Target, a toxin from Mesorhizobium (possibly a single domain of it): MKRALRLRPAARKDIREIWDYTSRTWSRAKANEYVRMLTGSLNVVDVNPGLARPAGIGEAGLRKFVAGSHVLYFHIEPESIDVVRILHGSMDPKLHL

Starting design, a 63-residue minibinder: MKWREDIDPDFLIELFLGFIEIRRNGGDYEDITRFARRISKEFPGYPVDELEEALIELLEEEQ

The two are predicted to dock like this:
Amino acid sequence: MKRALRLRPAARKDIREIWDYTSRTWSRAKANEYVRMLTGSLNVVDVNPGLARPAGIGEAGLRKFVAGSHVLYFHIEPESIDVVRILHGSMDPKLHL
Amino acid sequence: MKWREDIDPDFLIELFLGFIEIRRNGGDYEDITRFARRISKEFPGYPVDELEEALIELLEEEQ
């Protein structure tokens, strides 16, 4: 099933901040590769929705998927995946969702 | 295409989401051109032919 992959403004800001941090810490090449992996994880979830687990917090029905050091938080709908946030795995999601 | 020094992460988001969409549709070269034109219009520092080459390269890497 081919869902539209959508990022809310907050999730786009999360990616920008991840790119900035990764670029400063390691390299621009590593930051670009990491963003490619994050966006590619949305297609992985679309192909196999069973990999997305209940988030247990936030908006009703919110799902999560671990990608690298981050967790993607999103809704899976019949025609779209709607990404709400992308948070580092060490963060308390209650403070950011 | 190699990454530019001053890459914009918003550009990367659109490039990779667009690449996923092109791949889902079978890697049709008319879709590559259409997407490259849209991205070049949104991000004027990236010529259409460079974007087409980058998208083709991404498709070839993933088979």
């Amino acid at each position: 099933m081919k869902r539209a992959l959508r990022l809310r403004p907050a999730a786009r800001k999360d990616i920008r901040e991840i790119w900035d941090y990764t670029s400063r810490t390691w390299s621009r090449a590593k930051a670009n590769e990491y963003v490619r992996m994050l966006t590619g994880s949305l297609n992985v979830v679309d192909v196999n929705p069973g990999l997305a687990r209940p988030a247990g917090i936030g908006e009703a029905g919110l799902r999560k998927f671990v990608a690298g050091s981050h967790v993607l938080y999103f809704h899976i709908e019949p025609e779209s995946i709607d990404v709400v946030r992308i948070l580092h795995g060490s963060m308390d999601p209650k403070l950011h969702l | 295409m190699k990454w530019r020094e001053d890459i914009d992460p918003d550009f990367l988001i659109e490039l990779f989401l667009g690449f996923i969409e092109i791949r889902r549709n079978g890697g049709d070269y008319e879709d590559i051109t259409r997407f490259a034109r849209r991205i070049s219009k949104e991000f004027p520092g990236y010529p259409v032919d460079e974007l087409e080459e980058a998208l083709i390269e991404l498709l070839e890497e993933e088979q």

The site was a largely helical surface with a nonpolar centre and an arginine-rich rim. Along the binder's first helix, Pro9, Ile13, Phe16, Leu17 and Ile20 covered a strip that included target Trp19, Ile15, Val35, Thr39 and Leu5. Binder carboxylates paired with target Arg12, Arg16 and Arg36, while binder Arg24 reached target Asp46. All structures and binding effects described here were computed, and none is an experimental finding.

The first candidate, E14A+F16L, ranked lower than the starting design, which remained the current lead. Alanine gave up the salt bridge from binder Glu14 to target Arg12. Leucine still lay against target Val35 and Arg36 but, unlike phenylalanine, fell short of Thr39. Either loss could have contributed.

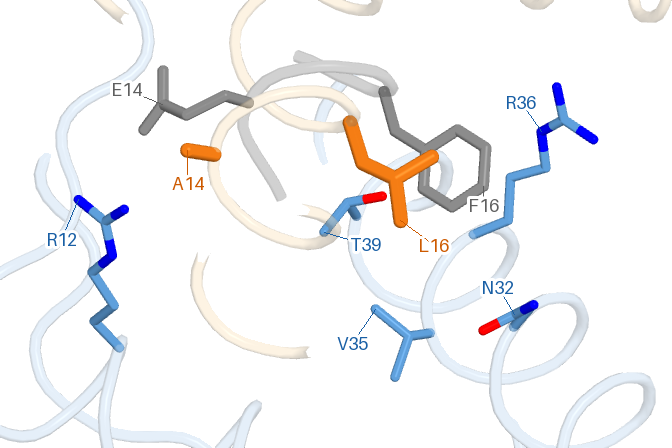
E14A+F16L near target Arg12, Val35, Arg36 and Thr39, with old side chains gray, new ones orange and target residues blue. Here and below, any dashes link polar atoms that lie close in one sampled model; some don't hold up in repeat predictions, and the text doesn't count them.

I7S+I13Q+F16K was predicted to weaken binding greatly. The original side chains had covered target Trp19, Ile15 and the patch around Val35, respectively, and the variant could not be placed reliably. Polar or charged groups probably made poor partners for these nonpolar surfaces.

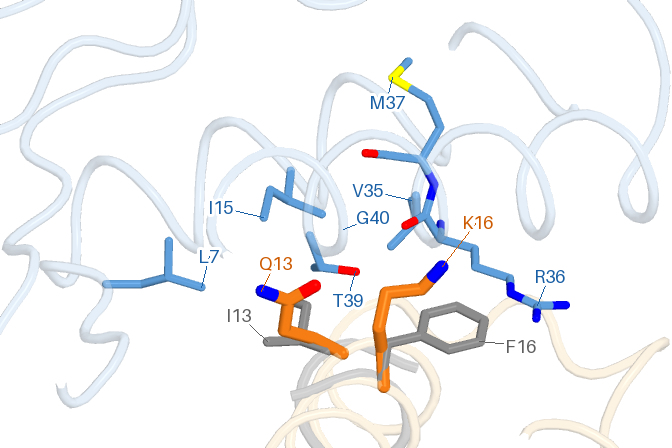
I13Q+F16K laid onto the earlier pose, near target Ile15, Val35, Arg36 and Thr39.

With N25R, predicted binding was reduced. Binder Asn25 had only grazed target Lys2, and arginine found no lasting partner. Contacts shifted along the helix, with binder Phe16 and Leu17 both leaving target Thr39. An added positive charge near the lysine may have been unfavorable.

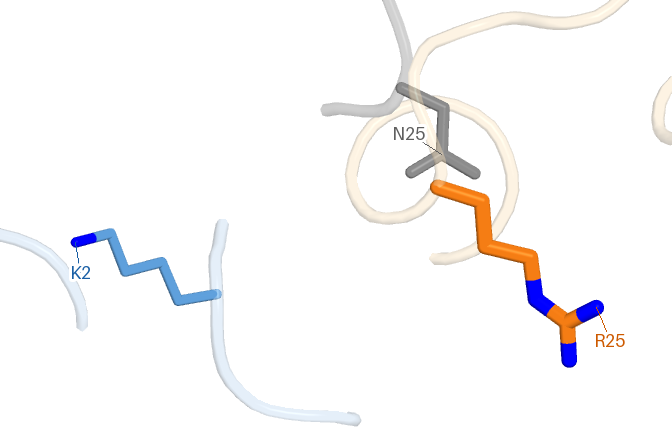
N25R beside target Lys2.

P9Q+L12N+E14Q ranked far lower and yielded no dependable binding geometry. Binder Pro9 had rested on target Arg16 and Trp19, Leu12 on target Asn32, and Glu14 had paired with target Arg12. Nonpolar surface and a charge were removed together, so their effects could not be separated.

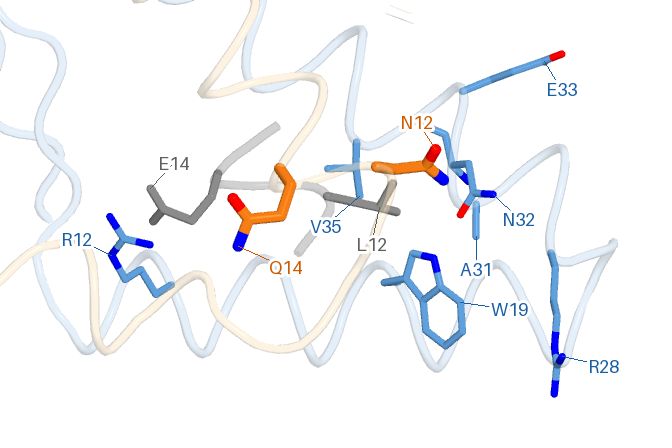
L12N+E14Q laid onto the earlier pose, near target Arg12, Trp19, Asn32 and Val35.

E5L+L12Y reduced predicted binding. The binder adopted a different pose, in which its Tyr12 lay against target Leu5 and Leu7, whereas the leucine had met Asn32. Binder position 5 lost its backbone hydrogen bond to target Arg28 and merely brushed Arg6. The larger ring may not have fitted the original arrangement, although neither mutation was tested alone.

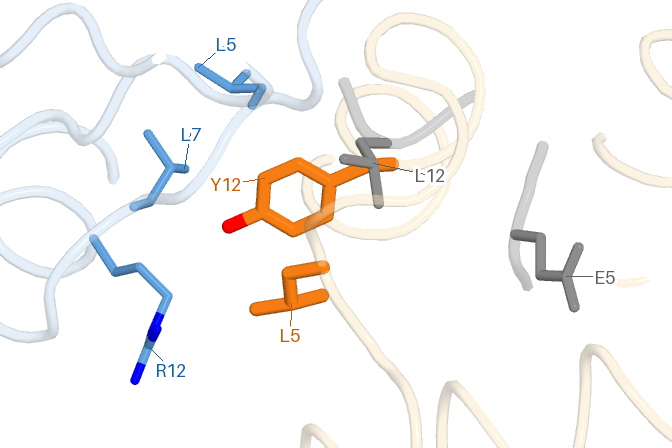
E5L+L12Y near target Leu5, Leu7 and Arg12, with the old binder laid onto the new pose.

E14D was predicted to strengthen binding and became the current lead. Aspartate, shorter by a methylene group, preserved the salt bridge to target Arg12. That arginine now also paired with binder Asp10 and lay against Ile13, while binder Leu17 reached target Leu5. The shorter acid plausibly held the arginine where neighboring side chains could share it.

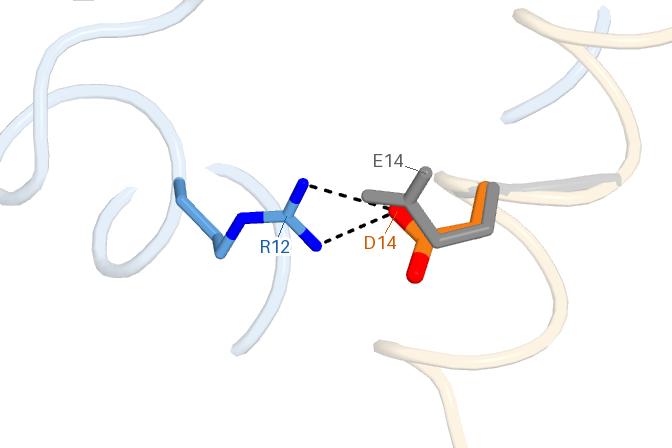
E14D beside target Arg12.

Predicted binding fell sharply with P9L+L12S+F16M, for which no trustworthy pose emerged. The replaced residues had packed against target Trp19, Asn32 and Val35, among others. Losing a rigid proline, a leucine's bulk and a flat ring at once probably spoiled the shape of the binding face.

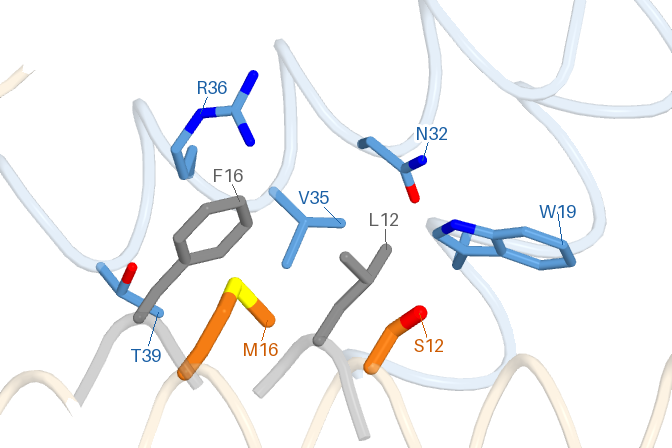
L12S+F16M near target Trp19, Asn32, Val35, Arg36 and Thr39.

R23M+R24G+L58F ranked lower. Binder Arg24 had lain along target Lys2 and Leu5, hydrogen-bonded to Asn43 and the Arg3 backbone, and paired with Asp46. Glycine retained only faint contact with the target's N-terminus. Binder position 23 remained peripheral, and Phe58 met target Arg36 as leucine had. The lost arginine network was the likeliest cause, and new contacts between binder Ile20 and target Met1 did not compensate.

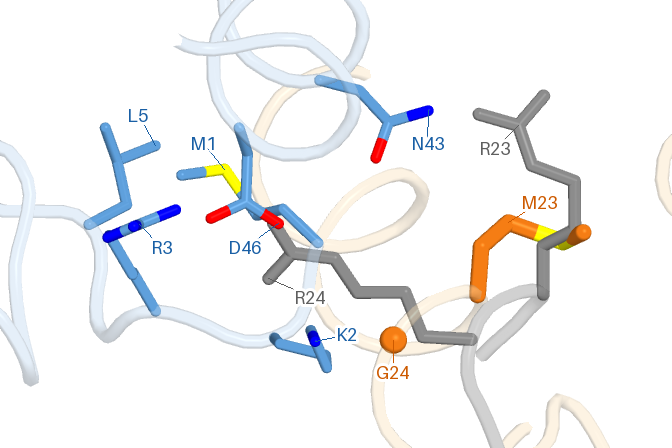
R23M+R24G near target Met1, Lys2, Arg3, Leu5, Asn43 and Asp46.

For R4D+L12H+R24H, predicted binding was greatly reduced, and the binder's placement became uncertain. Binder Arg4 had lacked a steady partner, but Leu12 had contacted target Asn32 and Arg24 had bridged to target Asp46. Histidine, shorter than arginine and mostly neutral, was unlikely to maintain that bridge.

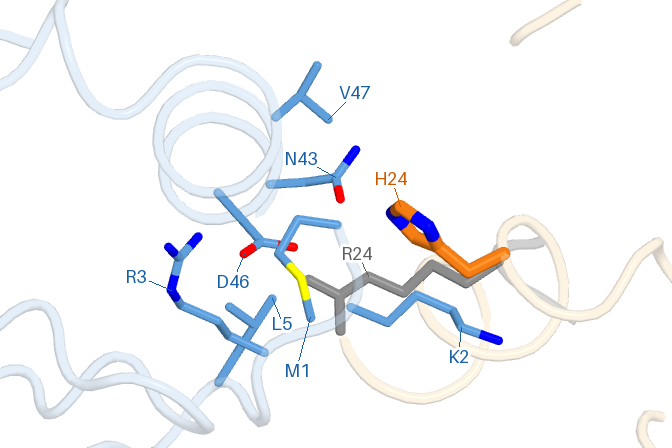
R24H laid onto the earlier pose, near target Lys2, Arg3, Leu5, Asn43 and Asp46.

I13Y ranked far lower. Binder Ile13 had nestled against target Arg12 and Ile15, and this mutation alone left no credible pose. The space apparently suited a compact aliphatic group and could not accommodate a long ring with a polar tip.

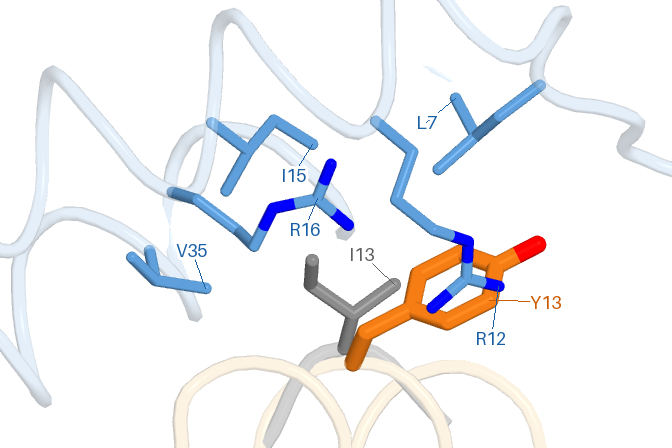
I13Y laid onto the earlier pose, among target Leu7, Arg12, Ile15, Arg16 and Val35.

D10W+I13Q+D14Q was predicted to weaken binding severely, with no well-defined complex. It removed the binder acids that had paired with target Arg12 and Arg16, and made the partner of target Ile15 polar. Both charge pairing and nonpolar burial probably suffered.

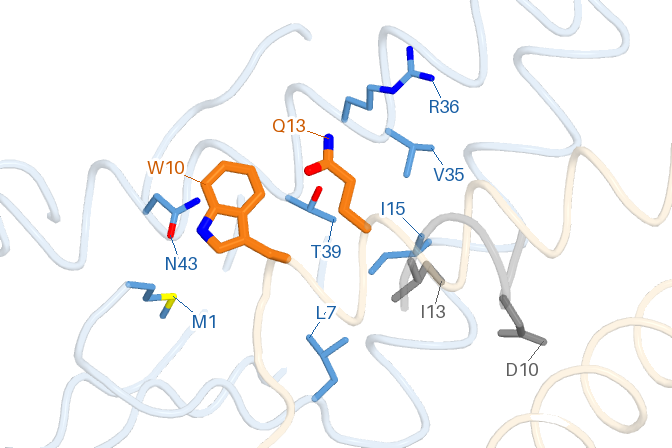
D10W+I13Q, with target Leu7, Ile15, Val35, Arg36 and Thr39.

W3Y left predicted binding essentially unchanged and was not retained. Binder Trp3 had leaned on target Asn32, whereas tyrosine only skimmed Asn32 and Arg36. The larger ring seemed to contribute little in this version of the loop.

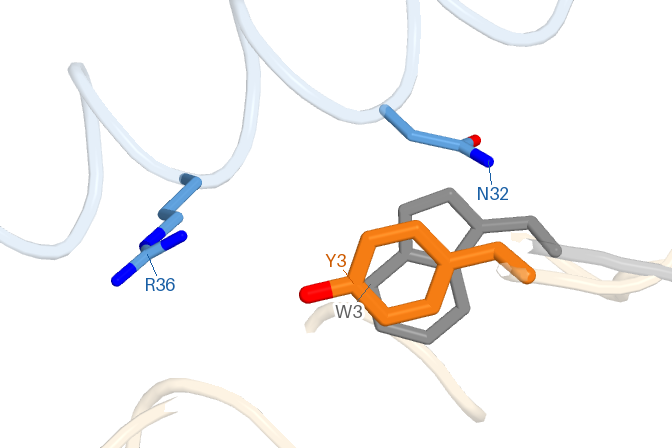
W3Y near target Asn32 and Arg36.

I7P+D28S improved predicted binding, and both mutations were carried forward. Proline kept the isoleucine's contact with target Trp19 and added Asn32. Nearby, binder Asp6 settled against target Arg28, and binder Arg4 gained a backbone hydrogen bond to target Asn32, though it also approached the like-charged Arg36. Binder position 28 had no steady target contact before or after. Stiffening of the loop by proline was a plausible explanation, but no candidate isolated it.

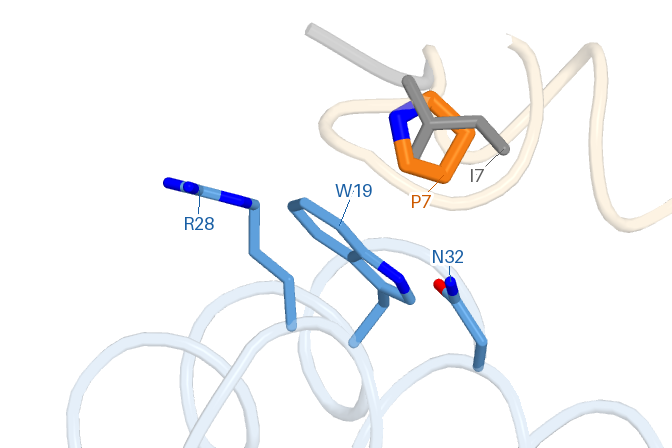
I7P near target Trp19, Arg28 and Asn32.

F35Q ranked about level with the current lead and was not adopted. This position in the binder's second helix made no persistent target contact with either side chain, consistent with its tolerance of a large chemical change.

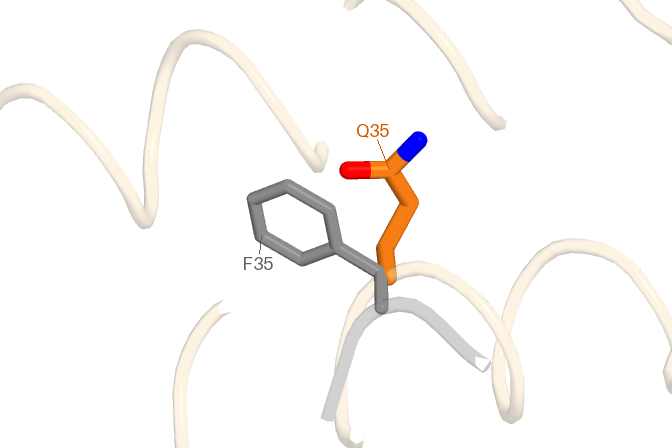
F35Q, with no target residue close enough to be drawn.

E5D+D6V+E62D ranked higher and became the current lead. The shortened acids preserved the backbone hydrogen bond from binder position 5 to target Arg28 and the salt bridge from position 62 to target Arg36. Binder position 6 exchanged packing against target Arg28 for a backbone hydrogen bond to Asn32. Binder Trp3 engaged target Asn32 and Glu33, while binder Pro7 withdrew from Trp19 and Asn32. The loop appeared to have found a better seat, though no single mutation could be credited.

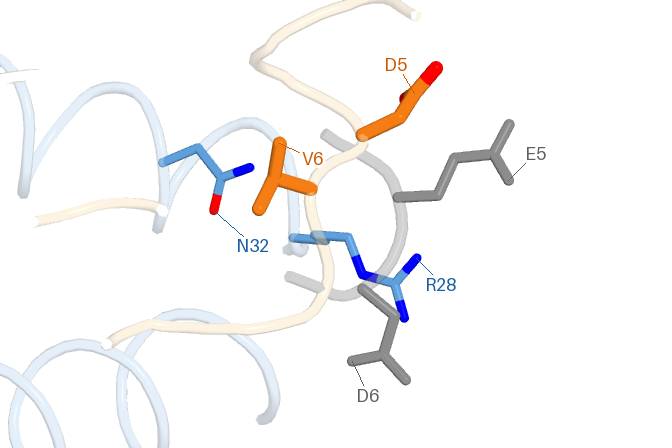
E5D+D6V near target Arg28 and Asn32, with the old binder laid onto the new pose.

Predicted binding was about the same with D8N+F16L, and the current lead stood. Binder position 8 stayed at the fringe of target Trp19. Leucine held target Val35 and Arg36 but lost the ring's contacts with Asn32 and Thr39. Gains elsewhere, including binder Leu17 against target Leu7, may have balanced the losses.

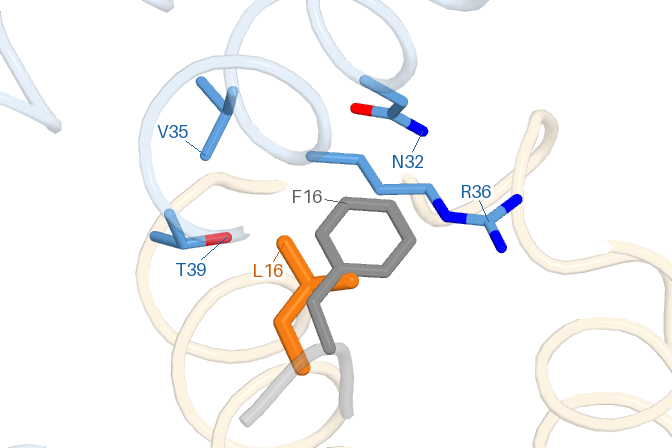
F16L near target Asn32, Val35, Arg36 and Thr39.

F16L alone also left predicted binding about unchanged and was not kept. Leucine again covered only target Val35 and Arg36, so an aromatic ring appeared dispensable. This pointed to E14A as the liability in the first candidate, although the surrounding sequence had since changed.

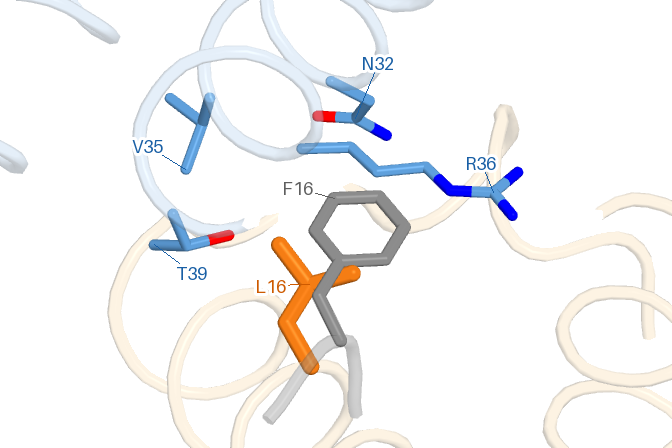
F16L as a single mutation, with target Asn32, Val35, Arg36 and Thr39.

L58I was predicted to weaken binding. Leu58, in the binder's third helix, had pressed against target Arg36, which isoleucine scarcely reached. Because the two are isomers, the difference probably lay in shape, with isoleucine branching closer to the backbone.

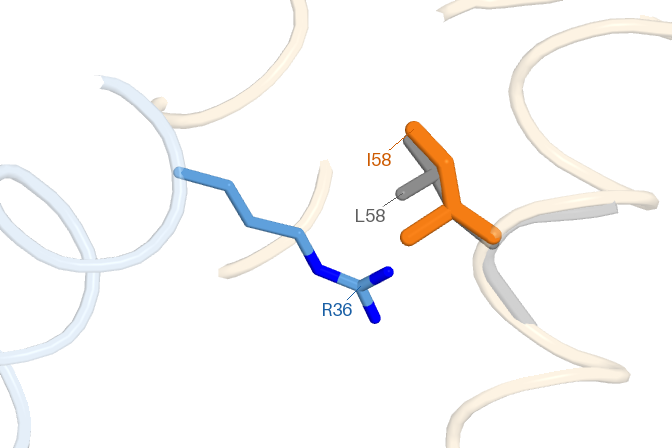
L58I beside target Arg36.

The best design overall carried E5D+D6V+I7P+E14D+D28S+E62D. It ranked far higher than the start, and its interface was predicted with confidence.

Final design: MKWRDVPDPDFLIDLFLGFIEIRRNGGSYEDITRFARRISKEFPGYPVDELEEALIELLEEDQ

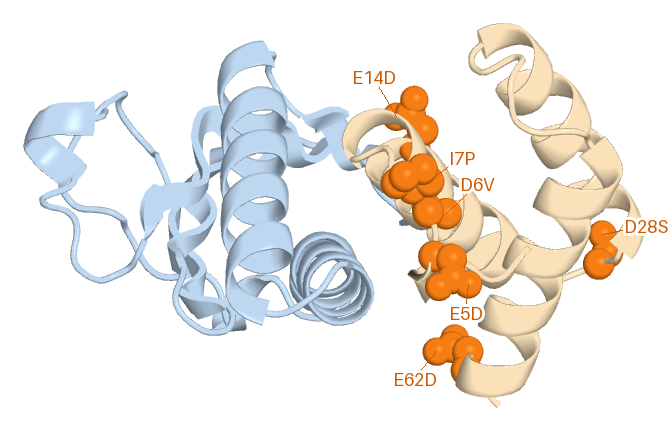
The whole final complex, with the target pale blue, the binder pale orange and side chains that differ from the start as orange spheres.

The predictions favored a binder helix with a nonpolar face, formed by Pro9, Leu12, Ile13, Phe16, Leu17 and Ile20, across the target's central strip. Position 13 suited compact isoleucine far better than tyrosine, whereas position 16 accepted phenylalanine or leucine. Around that face they favored complementary charges: binder Asp10 and Asp14 toward target Arg12 and its neighbor Arg16, with aspartate preferred to glutamate at 14; binder Arg24 toward target Asp46; and binder Glu61 and Asp62, supported by Leu58, at target Arg36. The preferred N-terminal loop made backbone hydrogen bonds to target Arg28 and Asn32. The changes to avoid were extra bulk at binder position 13, arginine at 25, isoleucine at 58, and combinations that made the nonpolar face polar or stripped the charges from positions 10, 14 or 24.